# Designing a minibinder against an acylphosphatase edge strand

An exposed β-strand poses a mixed chemical problem: its backbone offers hydrogen bonds, but a partner must also accommodate the charged and hydrophobic side chains around it. The site on acylphosphatase from Thermoplasma volcanium combined such a strand with a neighboring helix bearing acidic residues.

Target sequence: MLTTRRVRFYGRVQGINFRSNTLVKALELGVKGWIKNLPDGSVEALFSGESEQIEKLISYCVSNMPYAEVKRYDVYIEPYTEFQDFQIKR

Starting minibinder, 93 residues: MTKLDAAAAIARALRAAADTPRSPEEVVRRHIEAHPEMGARFVRVVSLGDGRHRVYLRVRGGPFIITKRGKDVVISALYDPEEVAAFEEVEAQ

Backbone model:
């Protein structure tokens, strides 16, 4: 099932290469979209692709991200949007 | 179907019903009854007194909170032991 998830990760998630490591994993899993740091210290991402691959990507971010301590993540309802790549945003 | 997919479907049902007289509890219970394959269980709804409702549910054992204010709906997946413990306190009431 193709879907789009807007996700905010909270915890120790900035200053540890979270966005770069997510980009590499997203490319491996075929997940498109974007990721950026937010001013409140959280990281926001938009993941678009197969729902199982997005779940694997989220699991990586939460459980296998070096030096990260994710306390929770929030998901916002989004309509499916097709993307050509995965980008780090400012 | 993933656990997040099931939680998202329930969240969409809450958003879709935001302009109806149905309570958040009724919306969630009806959805779970209509889709037993999800493995979802309604736990509780708490009104925050400012128009927000916090819906506590489990999907195949995983704790989720859906916070809604009208059509604004956010799904939270909990990993911090303190947040999981707080969920369990609500569940035990």
């Amino acid at each position: 099932m193709l879907t789009t998830r807007r996700v905010r990760f909270y915890g120790r998630v900035q200053g540890i290469n979270f966005r770069s490591n997510t980009l590499v994993k997203a490319l491996e899993l075929g997940v498109k979209g974007w990721i950026k740091n937010l001013p409140d210290g959280s990281v926001e991402a938009l993941f678009s692709g197969e729902s199982e691959q997005i779940e694997k990507l989220i699991s990586y971010c939460v459980s296998n991200m070096p030096y990260a301590e994710v306390k929770r993540y929030d998901v916002y309802i989004e309509p499916y949007t097709e993307f050509q790549d995965f980008q780090i945003k400012r | 179907m993933t656990k997040l997919d099931a939680a998202a479907a329930i969240a969409r049902a809450l958003r879709a019903a935001a302009d109806t007289p149905r309570s958040p509890e009724e919306v969630v219970r009806r959805h779970i009854e209509a889709h037993p394959e999800m493995g979802a269980r309604f736990v509780r709804v708490v009104s925050l007194g400012d128009g927000r409702h916090r819906v506590y549910l489990r999907v195949r054992g995983g704790p989720f909170i859906i916070t809604k204010r009208g059509k604004d709906v956010v799904i939270s997946a909990l990993y911090d032991p303190e947040e999981v413990a707080a969920f369990e306190e609500v569940e035990a009431q």

All complexes were modeled, so both structures and binding outcomes were predictions rather than measurements.

At the start, the binder's fourth strand and following loop paired with target K71, Y73 and V75. Its N-terminus and first helix met target R5, S51, E52, E55, V75 and I77. Each design was made from, and compared with, the best so far, called the baseline.

## The first helix and the paired strand

Changing binder L to E at position 4 and R to K at position 12 was predicted to weaken binding greatly. L4 had rested against target V75, whereas E4 hydrogen-bonded to target Y73 and lay against target E55, probably trading hydrophobic contact for repulsion. K12 kept the contact with target I77 without R12's closeness to target R5, and binder T2 lost target E52.

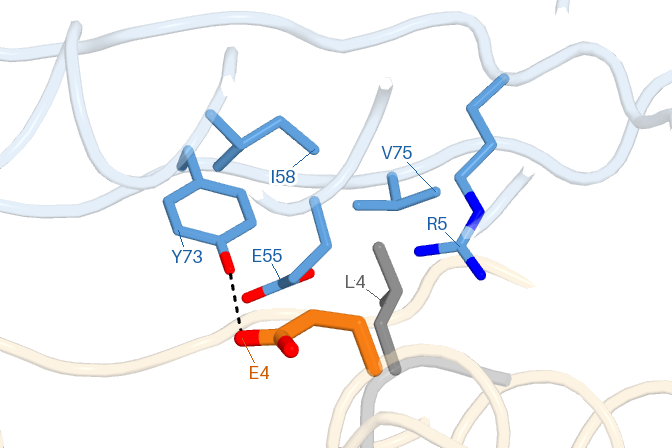
Binder L to E at position 4, with the old side chain gray, the new one orange, and target R5, E55, I58, Y73 and V75 blue. The close-ups each come from a single predicted structure, whose polar contacts are dashed; a bond that most other predictions lack is treated as absent in the text.

A design with I to V at position 75 and Y in place of D at position 80 was predicted to bind much more weakly. Both positions kept their backbone hydrogen bonds, and loop residue Y80 touched target K71 as D80 had. The shorter valine lost isoleucine's packing against target V75, a possible cause that this pair could not isolate.

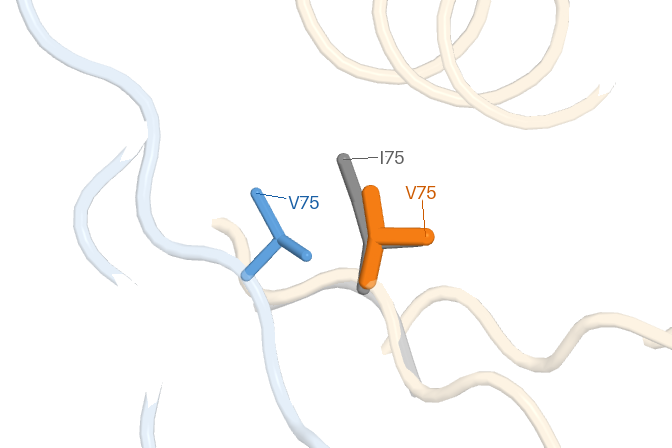
Binder I to V at position 75, beside target V75.

Together, T to H at position 2 and R to L at position 12 were predicted to strengthen binding, and both entered the baseline. H2 stayed against target E52 and E55 but lacked threonine's hydrogen bond to E55. L12 still met target I77 while removing a positive charge near target R5, which may have eased repulsion. Binder S76 also gained contact with target R72.

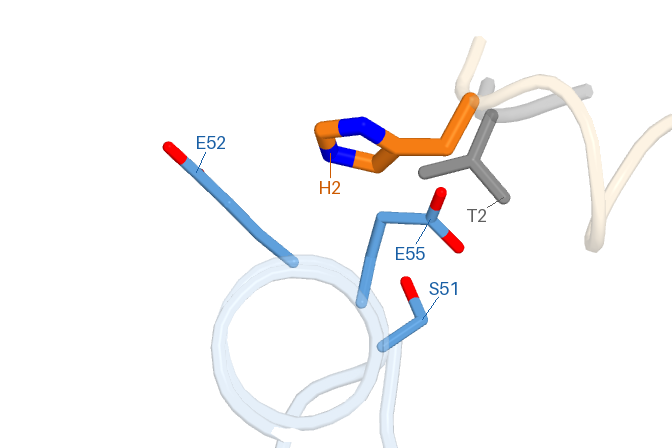
Binder T to H at position 2, with target S51, E52 and E55.

## The flanks of the strand pair

Mutating Y to E at position 79 was predicted to impair binding. This binder loop residue kept its backbone hydrogen bond to target K71 and its contacts with target V62 and Y73, but no longer lay against K71. An aromatic ring probably suited these largely nonpolar surroundings better than a carboxylate.

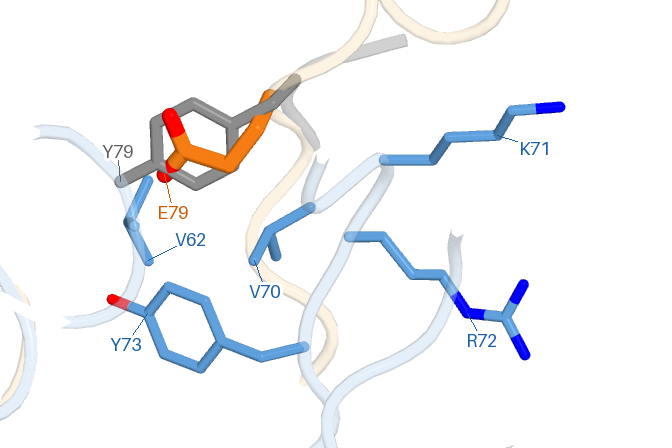
Binder Y to E at position 79, among target V62, V70, K71, R72 and Y73.

With L to F at position 4 and D to L at position 5, the binder was predicted to bind more weakly. L4 had touched target Y73 and V75; F4 reached E55, I58 and V75. L5 lay against target S51, E52 and E55, giving up aspartate's salt bridge to R5 and hydrogen bond to S51. The added hydrophobic bulk apparently did not repay those polar losses.

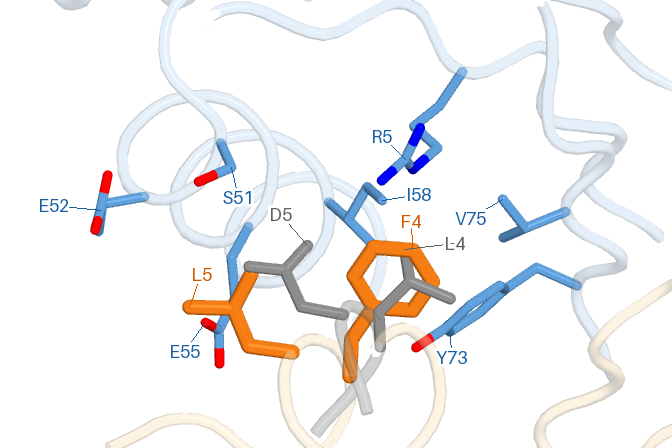
Binder L to F at position 4 and D to L at position 5, with target R5, S51, E52, E55, I58, Y73 and V75.

The mutations V to M at position 73 and D to E at position 80 were predicted to impair binding severely. Binder M73, like the valine, only grazed the target strand, and E80 preserved the contacts with target K71. Elsewhere, binder R69 gained a salt bridge to target D74, while binder R15, I75 and S76 lost packing against target I77, V75 and R72, respectively. Those wider shifts may have mattered more than the local ones.

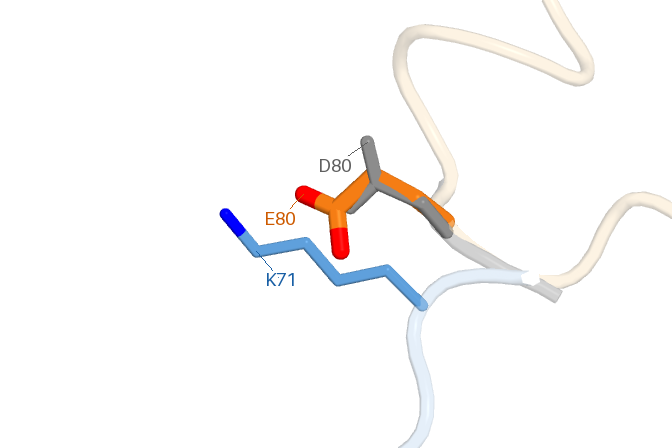
Binder D to E at position 80, beside target K71.

Combining L to Y at position 4 with R to L at position 15 was predicted to weaken binding sharply. In the baseline's first helix, L4 touched target Y73 and V75, and R15 touched target I77. The new design could not be placed reliably, leaving no contacts to explain the loss.

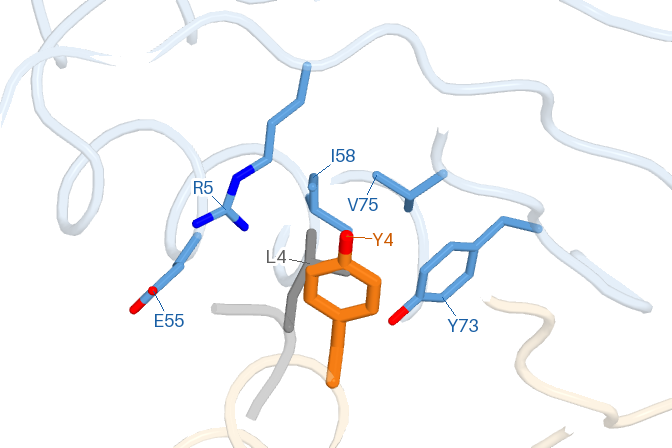
Binder L to Y at position 4, with target R5, E55, I58, Y73 and V75.

## The fourth strand and its helical neighbor

A design carrying V to W at position 73 and S to K at position 76 was predicted to bind far more weakly. Binder V73 had been peripheral, while S76 had hydrogen-bonded to target D74 and touched target R72. No trustworthy arrangement emerged, so the behavior of the larger side chains remained unknown.

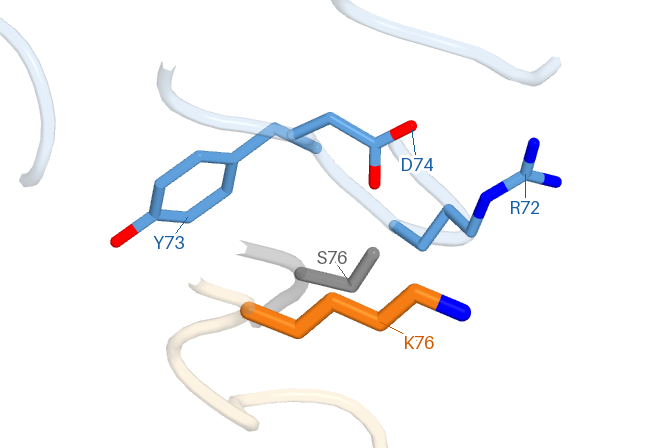
Binder S to K at position 76, with target R72, Y73 and D74.

Introducing V to L at position 74 and I to W at position 75 was predicted to impair binding greatly. Binder L74 kept target Y76 but lost D74. W75 retained its contacts with target V75 and extended to R5 and I77, yet binder H2 lost target E52 and E55, and binder L4 lost target V75. The bulky indole may have displaced the binder's N-terminal region.

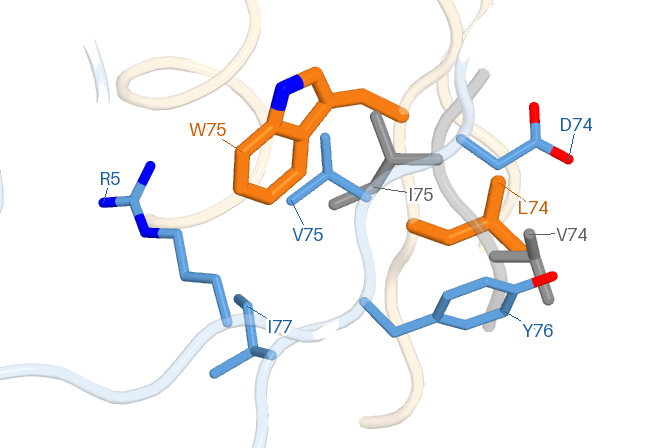
Binder I to W at position 75 and V to L at position 74, with target R5, D74, V75, Y76 and I77.

On its own, S to M at position 76 was predicted to weaken binding substantially. Methionine only brushed target R72, Y73 and D74, losing serine's hydrogen bond to D74 and its close fit against R72. This suggested that the spot between these charged residues suited a small hydroxyl side chain.

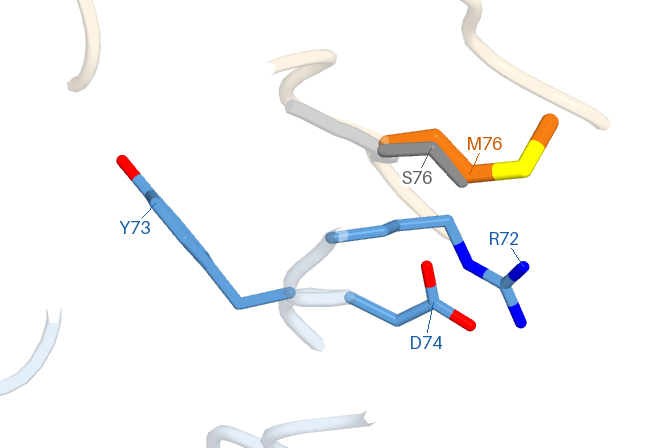
Binder S to M at position 76, with target R72, Y73 and D74.

The single mutation L to Y at position 4 gave a design predicted to bind much more weakly. Tyrosine kept target V75 and exchanged Y73 for R5 and E55. Meanwhile, binder D5 lost its hydrogen bond to target S51, and binder H2 and I75 lost packing contacts, suggesting that the ring disturbed its neighbors.

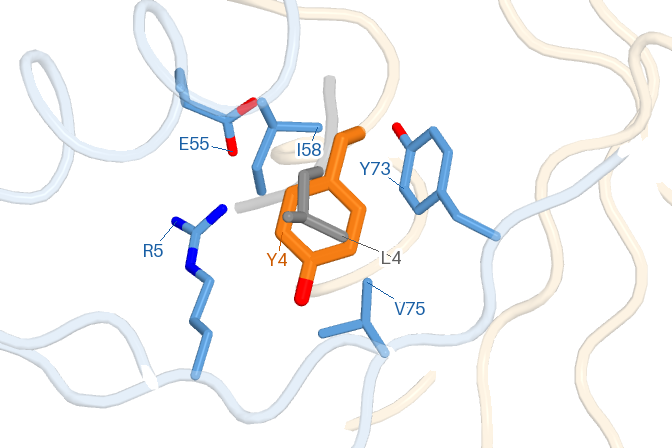
Binder L to Y at position 4, among target R5, E55, I58, Y73 and V75.

Shortening I to V at position 75 and L to V at position 78 was predicted to impair binding severely. Position 75 again kept only its backbone bond to target V75. Binder L78 had leaned on target R72, which V78 scarcely reached, and binder S76 and E83 also stopped packing against that arginine. The valines were probably too short to cover the target strand.

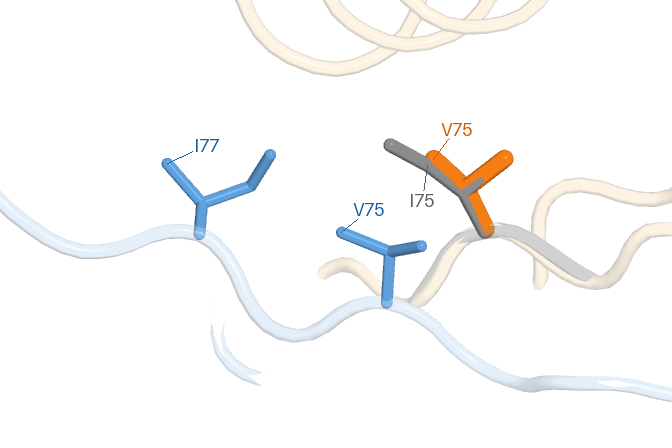
Binder I to V at position 75, with target V75 and I77.

Reverting L to R at position 12 alongside S to G at position 76 was predicted to weaken binding greatly. R12 touched target I77 as leucine had, although binder R15 lost that contact. Glycine, lacking a side chain, gave up the hydrogen bond to target D74 and the contact with target R72, consistent with a need for serine's hydroxyl.

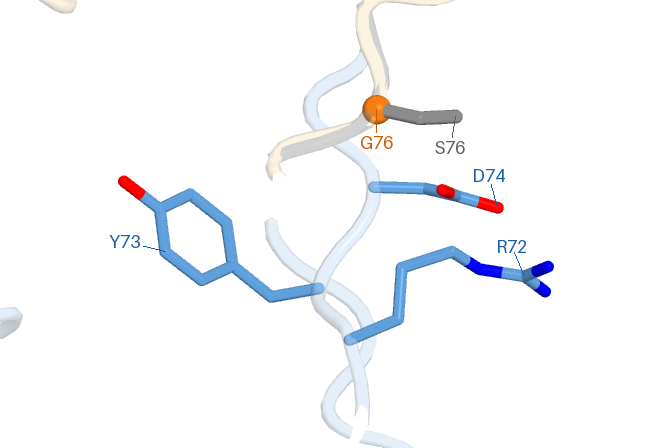
Binder S to G at position 76, with target R72, Y73 and D74.

## The N-terminus and the center of the strand pair

With H to T at position 2 and V to I at position 43, the design was predicted to bind more tightly and became the baseline. T2 kept the contacts with target E52 and E55 and restored the hydrogen bond to E55, while binder D5 gained target M1. Position 43, in the binder's first strand, made no lasting target contact before or after. The restored bond was a plausible contributor, but an indirect effect of I43 could not be excluded.

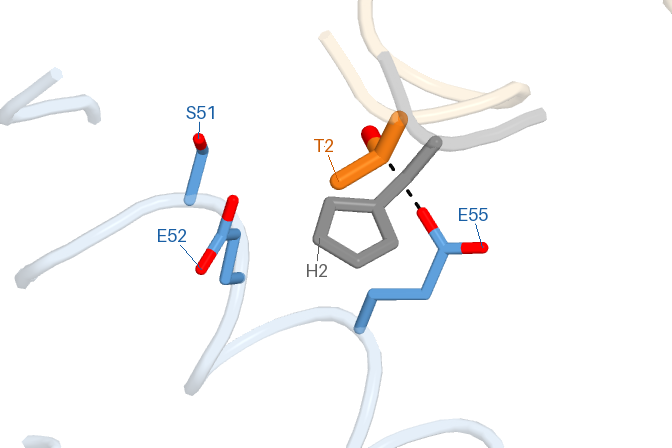
Binder H to T at position 2, with target S51, E52 and E55.

Pairing I to K at position 75 with S to Y at position 76 was predicted to impair binding drastically. The original residues had engaged target V75 and D74, respectively. The new complex was too uncertain to interpret, though a charge facing valine and a ring replacing serine were both plausible liabilities.

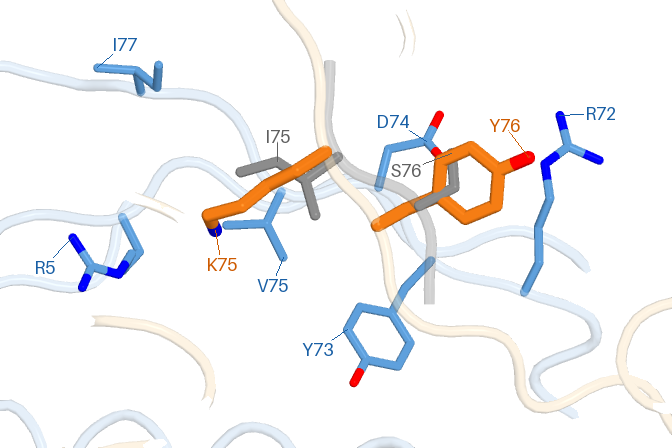
Binder I to K at position 75 and S to Y at position 76, with target R5, R72, Y73, D74, V75 and I77.

Changing A to V at position 77 was predicted to improve binding, and the mutation was kept. Like alanine, valine sat against target Y73 and hydrogen-bonded to its backbone, while binder I75 lost its packing against target V75. The contacts did not explain the gain; valine's preference for β-strands or a fuller fit against the ring may have helped.

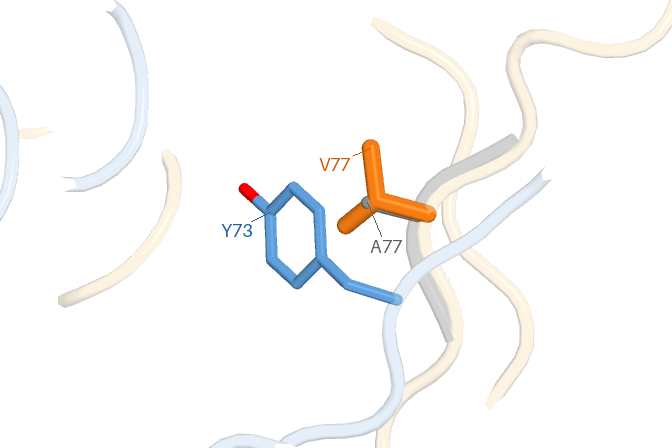
Binder A to V at position 77, beside target Y73.

## The whole interface

The best design carried R to L at position 12, V to I at position 43 and A to V at position 77, and was predicted to bind far more tightly than the start.

Its sequence: MTKLDAAAAIALALRAAADTPRSPEEVVRRHIEAHPEMGARFIRVVSLGDGRHRVYLRVRGGPFIITKRGKDVVISVLYDPEEVAAFEEVEAQ

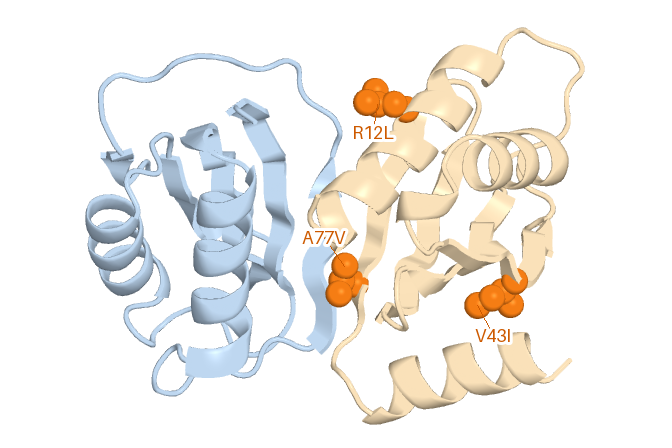
The final complex, with the target pale blue, the binder pale orange and side chains that differ from the start as orange spheres.

The predictions favored a binder whose backbone paired with target K71, Y73 and V75. Along that segment, single mutations supported a small hydroxyl at binder position 76 for target D74, valine at 77 against target Y73, and an aromatic ring at 79 near target V62. Isoleucine at 75 and leucine at 78 were supported only by combined mutations.

Beside the strand, the favored binder had leucine at 4 against target V75 and, less certainly, threonine at 2 for target E55, aspartate at 5 for target R5 and S51, and leucine at 12 against target I77. The predictions disfavored designs with acidic or aromatic residues at binder position 4, shorter, bulkier or charged residues at 75, glutamate at 79, or any tested replacement for S76.